A tyrosine near the end of a helix stood out in the site studied on the speckle type BTB/POZ protein of Myotis, alongside hydrophobic side chains and an exposed strand edge. The binder was an 83-residue miniprotein. All structures and outcomes were computed predictions, and nothing was measured.

Target: MQWSRTKSRIEIIDMEPGVFNEMMCFIYTEKAPNLDKMVDGLLAAADKYALELLKVMCEEALCRHLSEENAAEMLTLADLHRADQLKPQAVDFINSHAEDILETEEWQAMVGSHPHLVAANSPQSLT

Starting binder: ERRRFRLLFELRFRGGYAVYILEDDDGVITIHAYDERTGTVEEYRDFFSDLARRFRRRDRRGGRARRALLRLVRFLRRELRAQ

The two are predicted to dock like this:
Amino acid sequence: MQWSRTKSRIEIIDMEPGVFNEMMCFIYTEKAPNLDKMVDGLLAAADKYALELLKVMCEEALCRHLSEENAAEMLTLADLHRADQLKPQAVDFINSHAEDILETEEWQAMVGSHPHLVAANSPQSLT
Amino acid sequence: ERRRFRLLFELRFRGGYAVYILEDDDGVITIHAYDERTGTVEEYRDFFSDLARRFRRRDRRGGRARRALLRLVRFLRRELRAQ
Repeated sequence: MQWSRTKSRIEIIDMEPGVFNEMMCFIYTEKAPNLDKMVDGLLAAADKYALELLKVMCEEALCRHLSEENAAEMLTLADLHRADQLKPQAVDFINSHAEDILETEEWQAMVGSHPHLVAANSPQSLT
Repeated sequence: ERRRFRLLFELRFRGGYAVYILEDDDGVITIHAYDERTGTVEEYRDFFSDLARRFRRRDRRGGRARRALLRLVRFLRRELRAQ
């Protein structure tokens, strides 16, 4: 690669500086000590730059924090970043807590913005 | 200081934050961060050496850091061109 003789300026518009610093730590050490503080941004970066181990680490952290308040958001993030570890966990959590989740503002927002996730992953009503 | 530095990358973030990745004559990677909003300059001289020491990694002359940066830079440049 002739990077020393070519344009060296790169505009980074979709990543916060703190996320970049953590990603640099990871590519050097395979550790991300501040992952929990920036997990959403780090997941996006790991997906974008094909850092699979970092991506799995982010997904595991998100799974540990699944709640009725954030489950719809987690499913949306999993779909956006192709987070194959997080997505089934979010679906299972939603199905297990359907009565409490379907009335949340987060779920209603997901219905409006990501109807394909609602159709494929909605808790089924069984009488 | 008599050391010569080659600019490898200038990474520009939103809000005037910039990161400069430099290589000296010995192949050691240094990282400088500048925040236009505060006017502060943070020098992370031996950034990867400090990480190597803290996490017990060997990286003589910055070879590991350089290879890791080359992988990341390949992705960054592809994203820039796709824009």

Each design introduced mutations into the reference, the best binder up to that point.

## Design 1: position 8

The mutation p.Leu8Val shortened a first-strand residue that only grazed target Ser8. When modeled, it appeared to impair binding severely. No reliable pose emerged, a result that so marginal a contact did not explain.

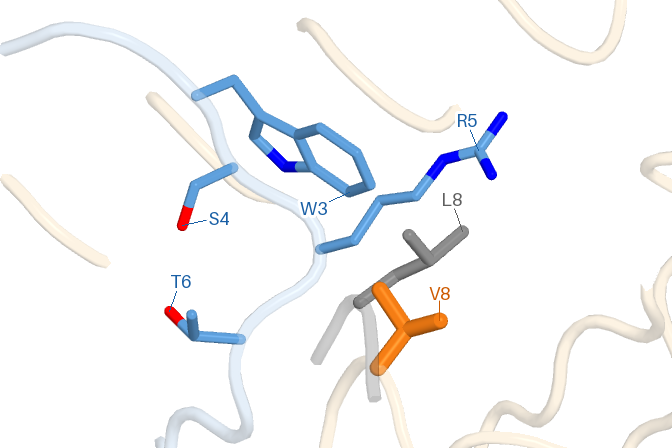
Binder p.Leu8Val near target Trp3, Ser4, Arg5 and Thr6, with the old side chain gray, the new one orange and target residues blue. Only one of the repeated predictions is pictured each time, with dashes for its possible hydrogen bonds; the description keeps to bonds found in a majority of the models.

## Design 2: positions 7, 11 and 65

In p.Leu7Ile+p.Leu11Val+p.Ala65Pro, the original residues respectively brushed target Ser8, packed against Ile10 and Phe20, and met Tyr28. Together, the mutations weakened predicted binding. The pose was uncertain; proline may have disrupted the second helix, or valine underfilled a hydrophobic contact.

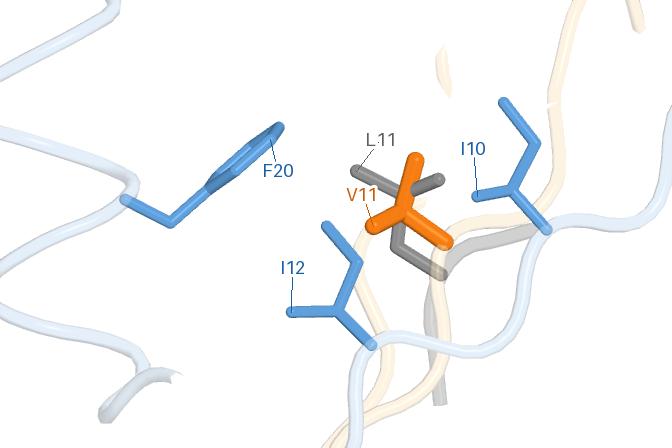
Binder p.Leu11Val with target Ile10, Ile12 and Phe20.

## Design 3: positions 13, 48, 51 and 66

Next came p.Phe13Gly+p.Phe48Leu+p.Leu51Val+p.Arg66Lys. Binder Phe13 had covered target Ile12, Glu16, Pro17 and Phe20, Phe48 and Leu51 had touched target Tyr28, and Arg66 had no steady partner. Relative to the reference, predicted affinity fell sharply. No dependable pose remained, and losing the Phe13 ring was a plausible, unisolated cause.

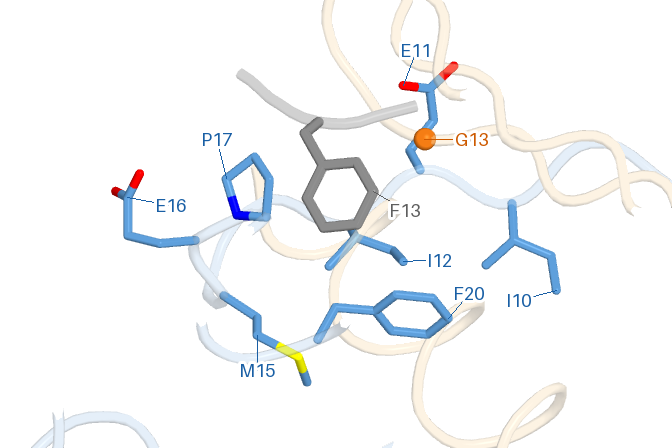
Binder p.Phe13Gly, laid onto the earlier pose, with target Ile12, Glu16, Pro17 and Phe20.

## Design 4: positions 17, 55 and 79

The combination p.Tyr17Trp+p.Phe55Tyr+p.Glu79His altered contacts with target Pro17, Thr29 and Lys48, respectively, the last a salt bridge. It appeared to impair modeled binding greatly. The binder could not be placed confidently, perhaps owing to bulkier rings or the lost charge.

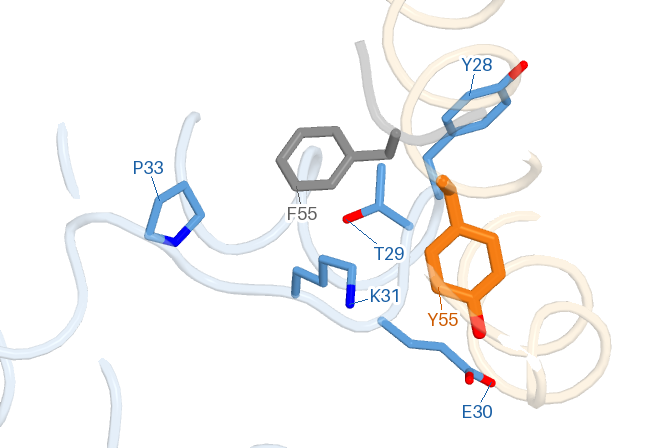
Binder p.Phe55Tyr, laid onto the earlier pose, with target Tyr28, Thr29 and Glu30.

## Design 5: position 31

The mutation p.Ile31Val trimmed a third-strand residue that scarcely reached target Met24. Once introduced, it improved predicted binding and was carried into the new reference. Valine packed against Met24, and binder Leu7 and Arg71 gained contacts with target Ser8 and Ala50, although the salt bridge to target Lys48 disappeared. The smaller side chain may have let the sheet settle closer.

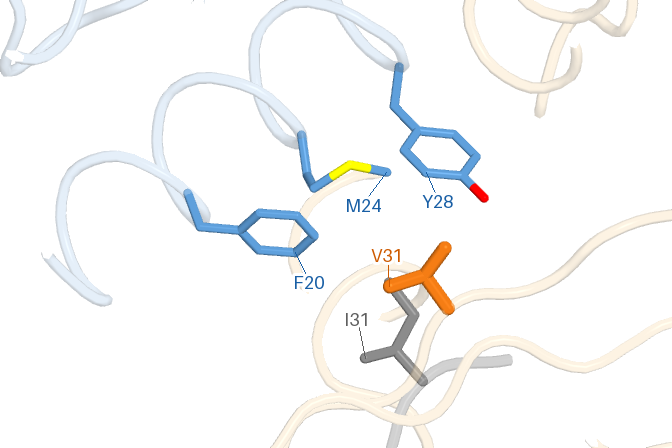
Binder p.Ile31Val, the old binder laid onto the new pose, with target Phe20, Met24 and Tyr28.

## Design 6: position 79

With p.Glu79Gln, a residue resting against target Ile10 lost its charge. Predicted affinity was lowered. Glutamine kept that contact and hydrogen-bonded to target Tyr49, but the pose shifted and binder Arg64 lost its salt bridge to target Glu30. The new bond apparently did not offset the rearrangement.

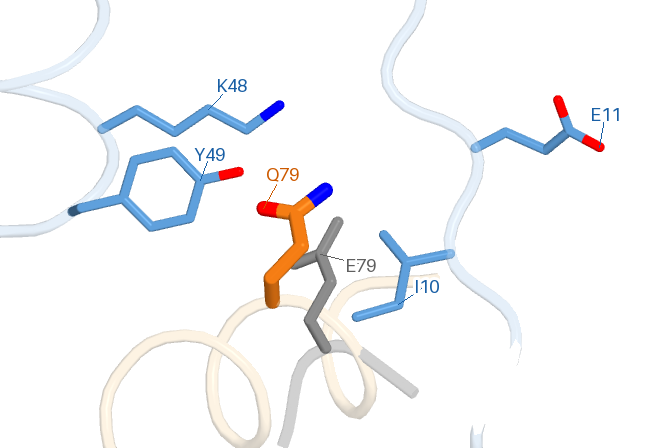
Binder p.Glu79Gln, the old binder laid onto the new pose, with target Ile10, Lys48 and Tyr49.

## Design 7: positions 10, 11, 51 and 75

Before p.Glu10Asn+p.Leu11Phe+p.Leu51Ile+p.Phe75Leu, binder Glu10 had paired with the target strand and formed a salt bridge to its Arg9. Leu11 had packed on target Ile10, Ile12 and Phe20, Phe75 on target Tyr49, and Leu51 on nothing consistently. Modeled binding appeared far weaker. No credible pose was found, possibly reflecting lost charge and added bulk along the paired strand.

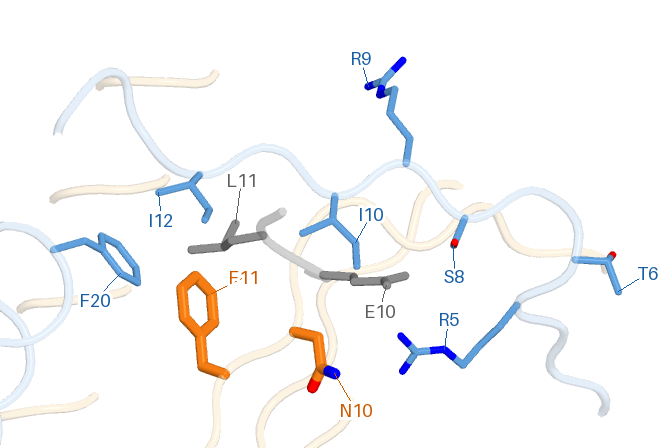
Binder p.Glu10Asn and p.Leu11Phe with target Arg9, Ile10, Ile12 and Phe20.

## Design 8: position 51

The mutation p.Leu51Lys charged a first-helix position that lacked a steady target contact. It had essentially no effect on predicted binding and was not retained. Lysine reached target Thr29 while binder Arg71 left target Ala50, suggesting an even exchange.

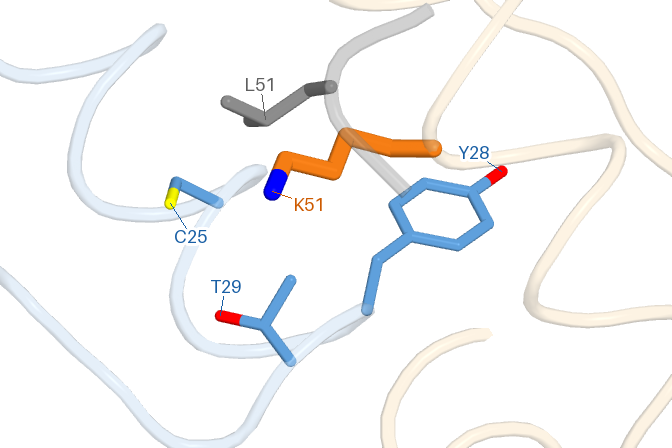
Binder p.Leu51Lys with target Cys25, Tyr28 and Thr29.

## Design 9: position 29

In p.Ile29Pro, proline replaced a third-strand residue that barely met target Tyr28. Predicted affinity dropped steeply. No reliable pose survived, probably because proline, lacking a backbone amide hydrogen, disturbed the binder's own sheet.

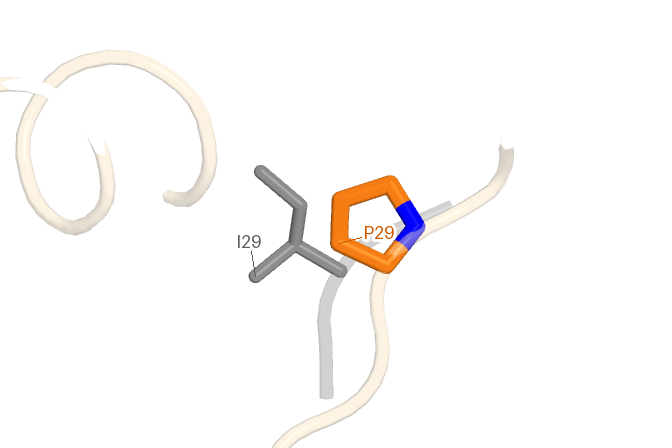
Binder p.Ile29Pro, with no target residue close enough to be drawn.

## Design 10: positions 11, 12, 71 and 72

The set p.Leu11Phe+p.Arg12Tyr+p.Arg71Phe+p.Leu72Trp introduced aromatic rings. Leu11 had touched target Ile10, Ile12 and Phe20; Arg12, target Arg9, Glu11 and the strand backbone; Arg71, target Ala50; and Leu72, target Met23, Met24 and Tyr49. In the model, binding appeared impaired.

The pose shifted. Binder Phe71 reached target Met23, Ile27, Tyr49 and Leu51, and Trp72 hydrogen-bonded to target Tyr28. However, Phe11 missed target Phe20, and Trp72 missed target Met23 and Tyr49. The rings may collectively have been too bulky for the previous fit.

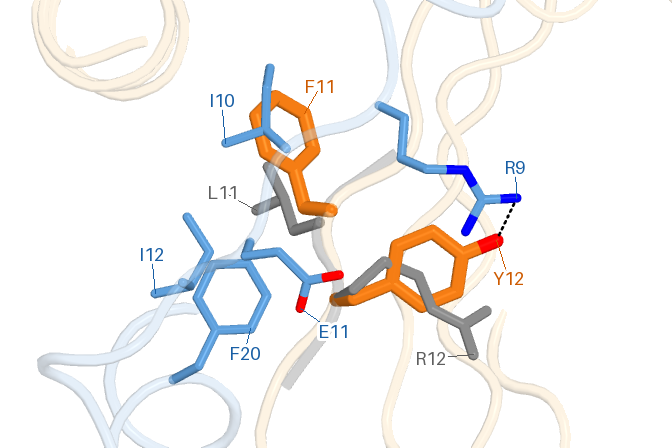
Binder p.Arg12Tyr and p.Leu11Phe with target Arg9, Ile10, Ile12 and Phe20.

## Design 11: positions 8, 9 and 12

In p.Leu8Ile+p.Phe9Met+p.Arg12Glu, the outgoing residues respectively grazed target Ser8, packed on Ile10, and sat near the like-charged Arg9. The mutations reduced predicted binding. Binder Glu12 formed a salt bridge with target Arg9 and kept the backbone pairing, but lost target Glu11; contacts with target Ser8 and Ala50 also lapsed elsewhere. Those losses may have outweighed the charge match.

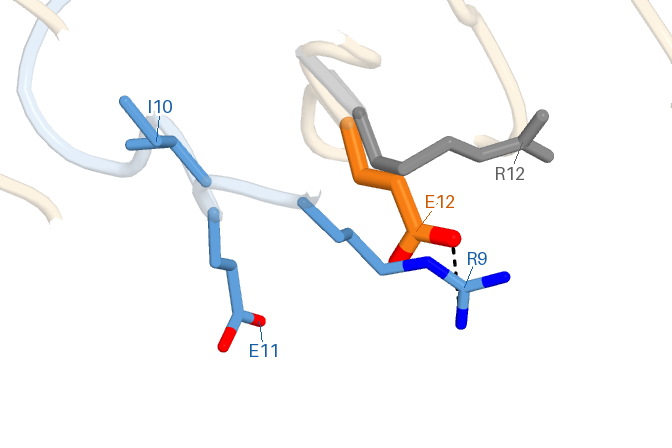
Binder p.Arg12Glu with target Arg9, Ile10 and Glu11.

## Design 12: positions 44, 49 and 68

Of the residues replaced in p.Tyr44Phe+p.Ser49Ala+p.Ala68Arg, only Ala68 steadily touched the target, at Ile27. Predicted affinity was raised, and this design became the reference. Binder Arg68 lay against target Phe26, Ile27 and Leu51, hydrogen-bonded to the Ile27 backbone and formed a salt bridge with Glu30. Its long aliphatic stem and charged tip plausibly suited this mixed surface, though its contribution was not isolated from the other mutations, which still made no steady contact.

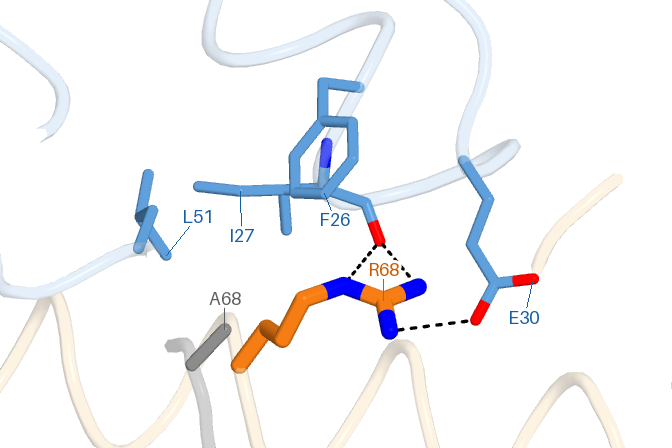
Binder p.Ala68Arg with target Phe26, Ile27, Glu30 and Leu51.

## Design 13: position 75

The mutation p.Phe75Thr removed a ring lying against target Tyr49 and Ala50. Modeled binding appeared unaffected, and the reference stood. Threonine touched target Lys48 and Tyr49, suggesting that a ring was dispensable here.

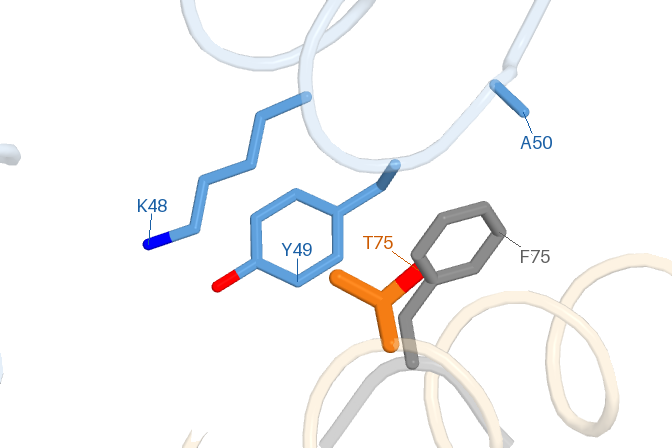
Binder p.Phe75Thr with target Lys48, Tyr49 and Ala50.

## Design 14: positions 8, 9, 11 and 79

Before p.Leu8Phe+p.Phe9Val+p.Leu11Lys+p.Glu79Asp, binder Leu8 had skimmed target Ser8, and the other residues had all touched target Ile10. Leu11 also met target Phe20, and Glu79 had regained its salt bridge to target Lys48. The combination severely weakened predicted binding. No trustworthy pose resulted; forcing lysine into a hydrophobic contact was one likely contributor.

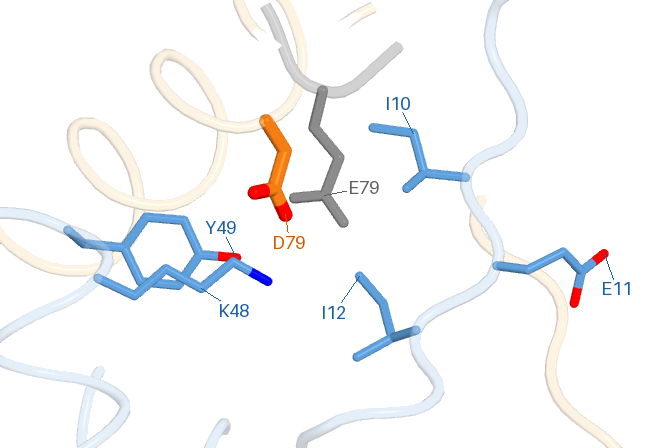
Binder p.Glu79Asp, laid onto the earlier pose, with target Ile10, Lys48 and Tyr49.

## Design 15: position 51

With p.Leu51Met, a flexible side chain replaced one that now packed on target Tyr28. Predicted affinity was neither raised nor lowered, and the mutation was not kept. Methionine touched target Tyr28 and Thr29. As with lysine, the position seemed tolerant and peripheral.

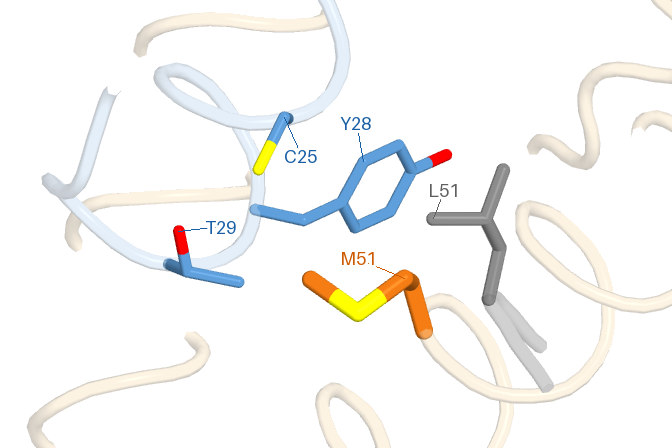
Binder p.Leu51Met with target Cys25, Tyr28 and Thr29.

## Design 16: positions 10, 42, 65 and 75

The combination p.Glu10Asp+p.Glu42Tyr+p.Ala65Ile+p.Phe75Thr involved the salt bridge to target Arg9, a residue without steady contacts, and packing on target Tyr28 and on Tyr49 and Ala50, respectively. Modeled binding appeared enhanced, and all the mutations were retained.

Binder Asp10 preserved the salt bridge and backbone pairing, Tyr42 brushed target Asn21, Ile65 covered target Ile27 and Tyr28, and Thr75 met target Lys48 and Tyr49. Binder Phe44 also came to pack on target Met24 and Tyr28. Fuller coverage of this helix may have explained the gain, but only p.Phe75Thr had been tried alone, with a neutral result.

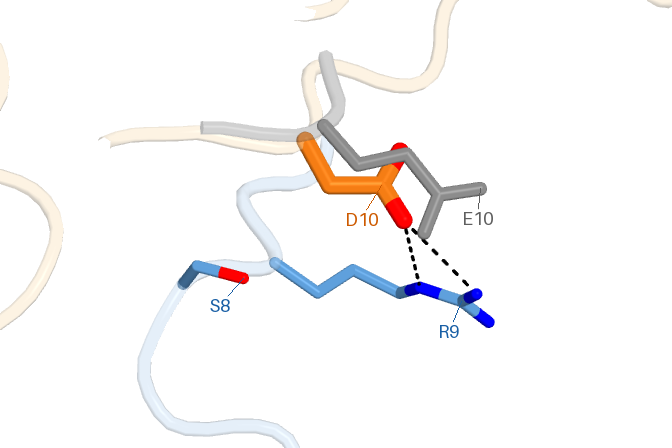
Binder p.Glu10Asp with target Ser8 and Arg9.

## What the predictions favored

Design 16 was the best overall, with a confidently modeled interface and far better predicted binding than the start. It carried p.Glu10Asp+p.Ile31Val+p.Glu42Tyr+p.Tyr44Phe+p.Ser49Ala+p.Ala65Ile+p.Ala68Arg+p.Phe75Thr.

Final binder: ERRRFRLLFDLRFRGGYAVYILEDDDGVITVHAYDERTGTVYEFRDFFADLARRFRRRDRRGGRIRRRLLRLVRTLRRELRAQ

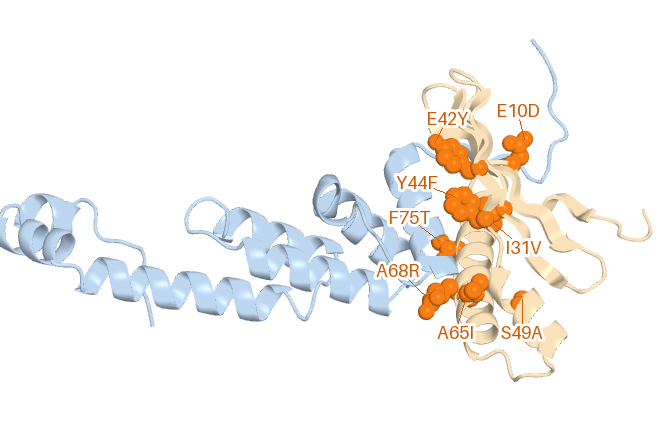
The final complex, with the target pale blue, the binder pale orange and side chains differing from the start as orange spheres.

The predictions favored a binder strand paired through positions 10 and 12 with target Ser8, Ile10 and Ile12. That strand carried an acidic residue at 10 facing target Arg9, and hydrophobic Leu11 and Phe13 against target Ile12 and Phe20. Target Met24, Ile27 and Tyr28 were best served by nonpolar residues, namely binder Val31, Phe44, Ile65, Leu69 and Leu72. Arginine at binder 68 complemented target Glu30, and glutamate at 79, near target Lys48, was preferable to glutamine. Binder positions 51 and 75 tolerated some variation.

The predictions disfavored valine at binder position 8 and proline at 29. Less certainly, since the mutations came in groups, they argued against proline in the second helix, stripping away Phe13, replacing Leu11 with smaller, aromatic or charged residues, and adding several bulky rings at once.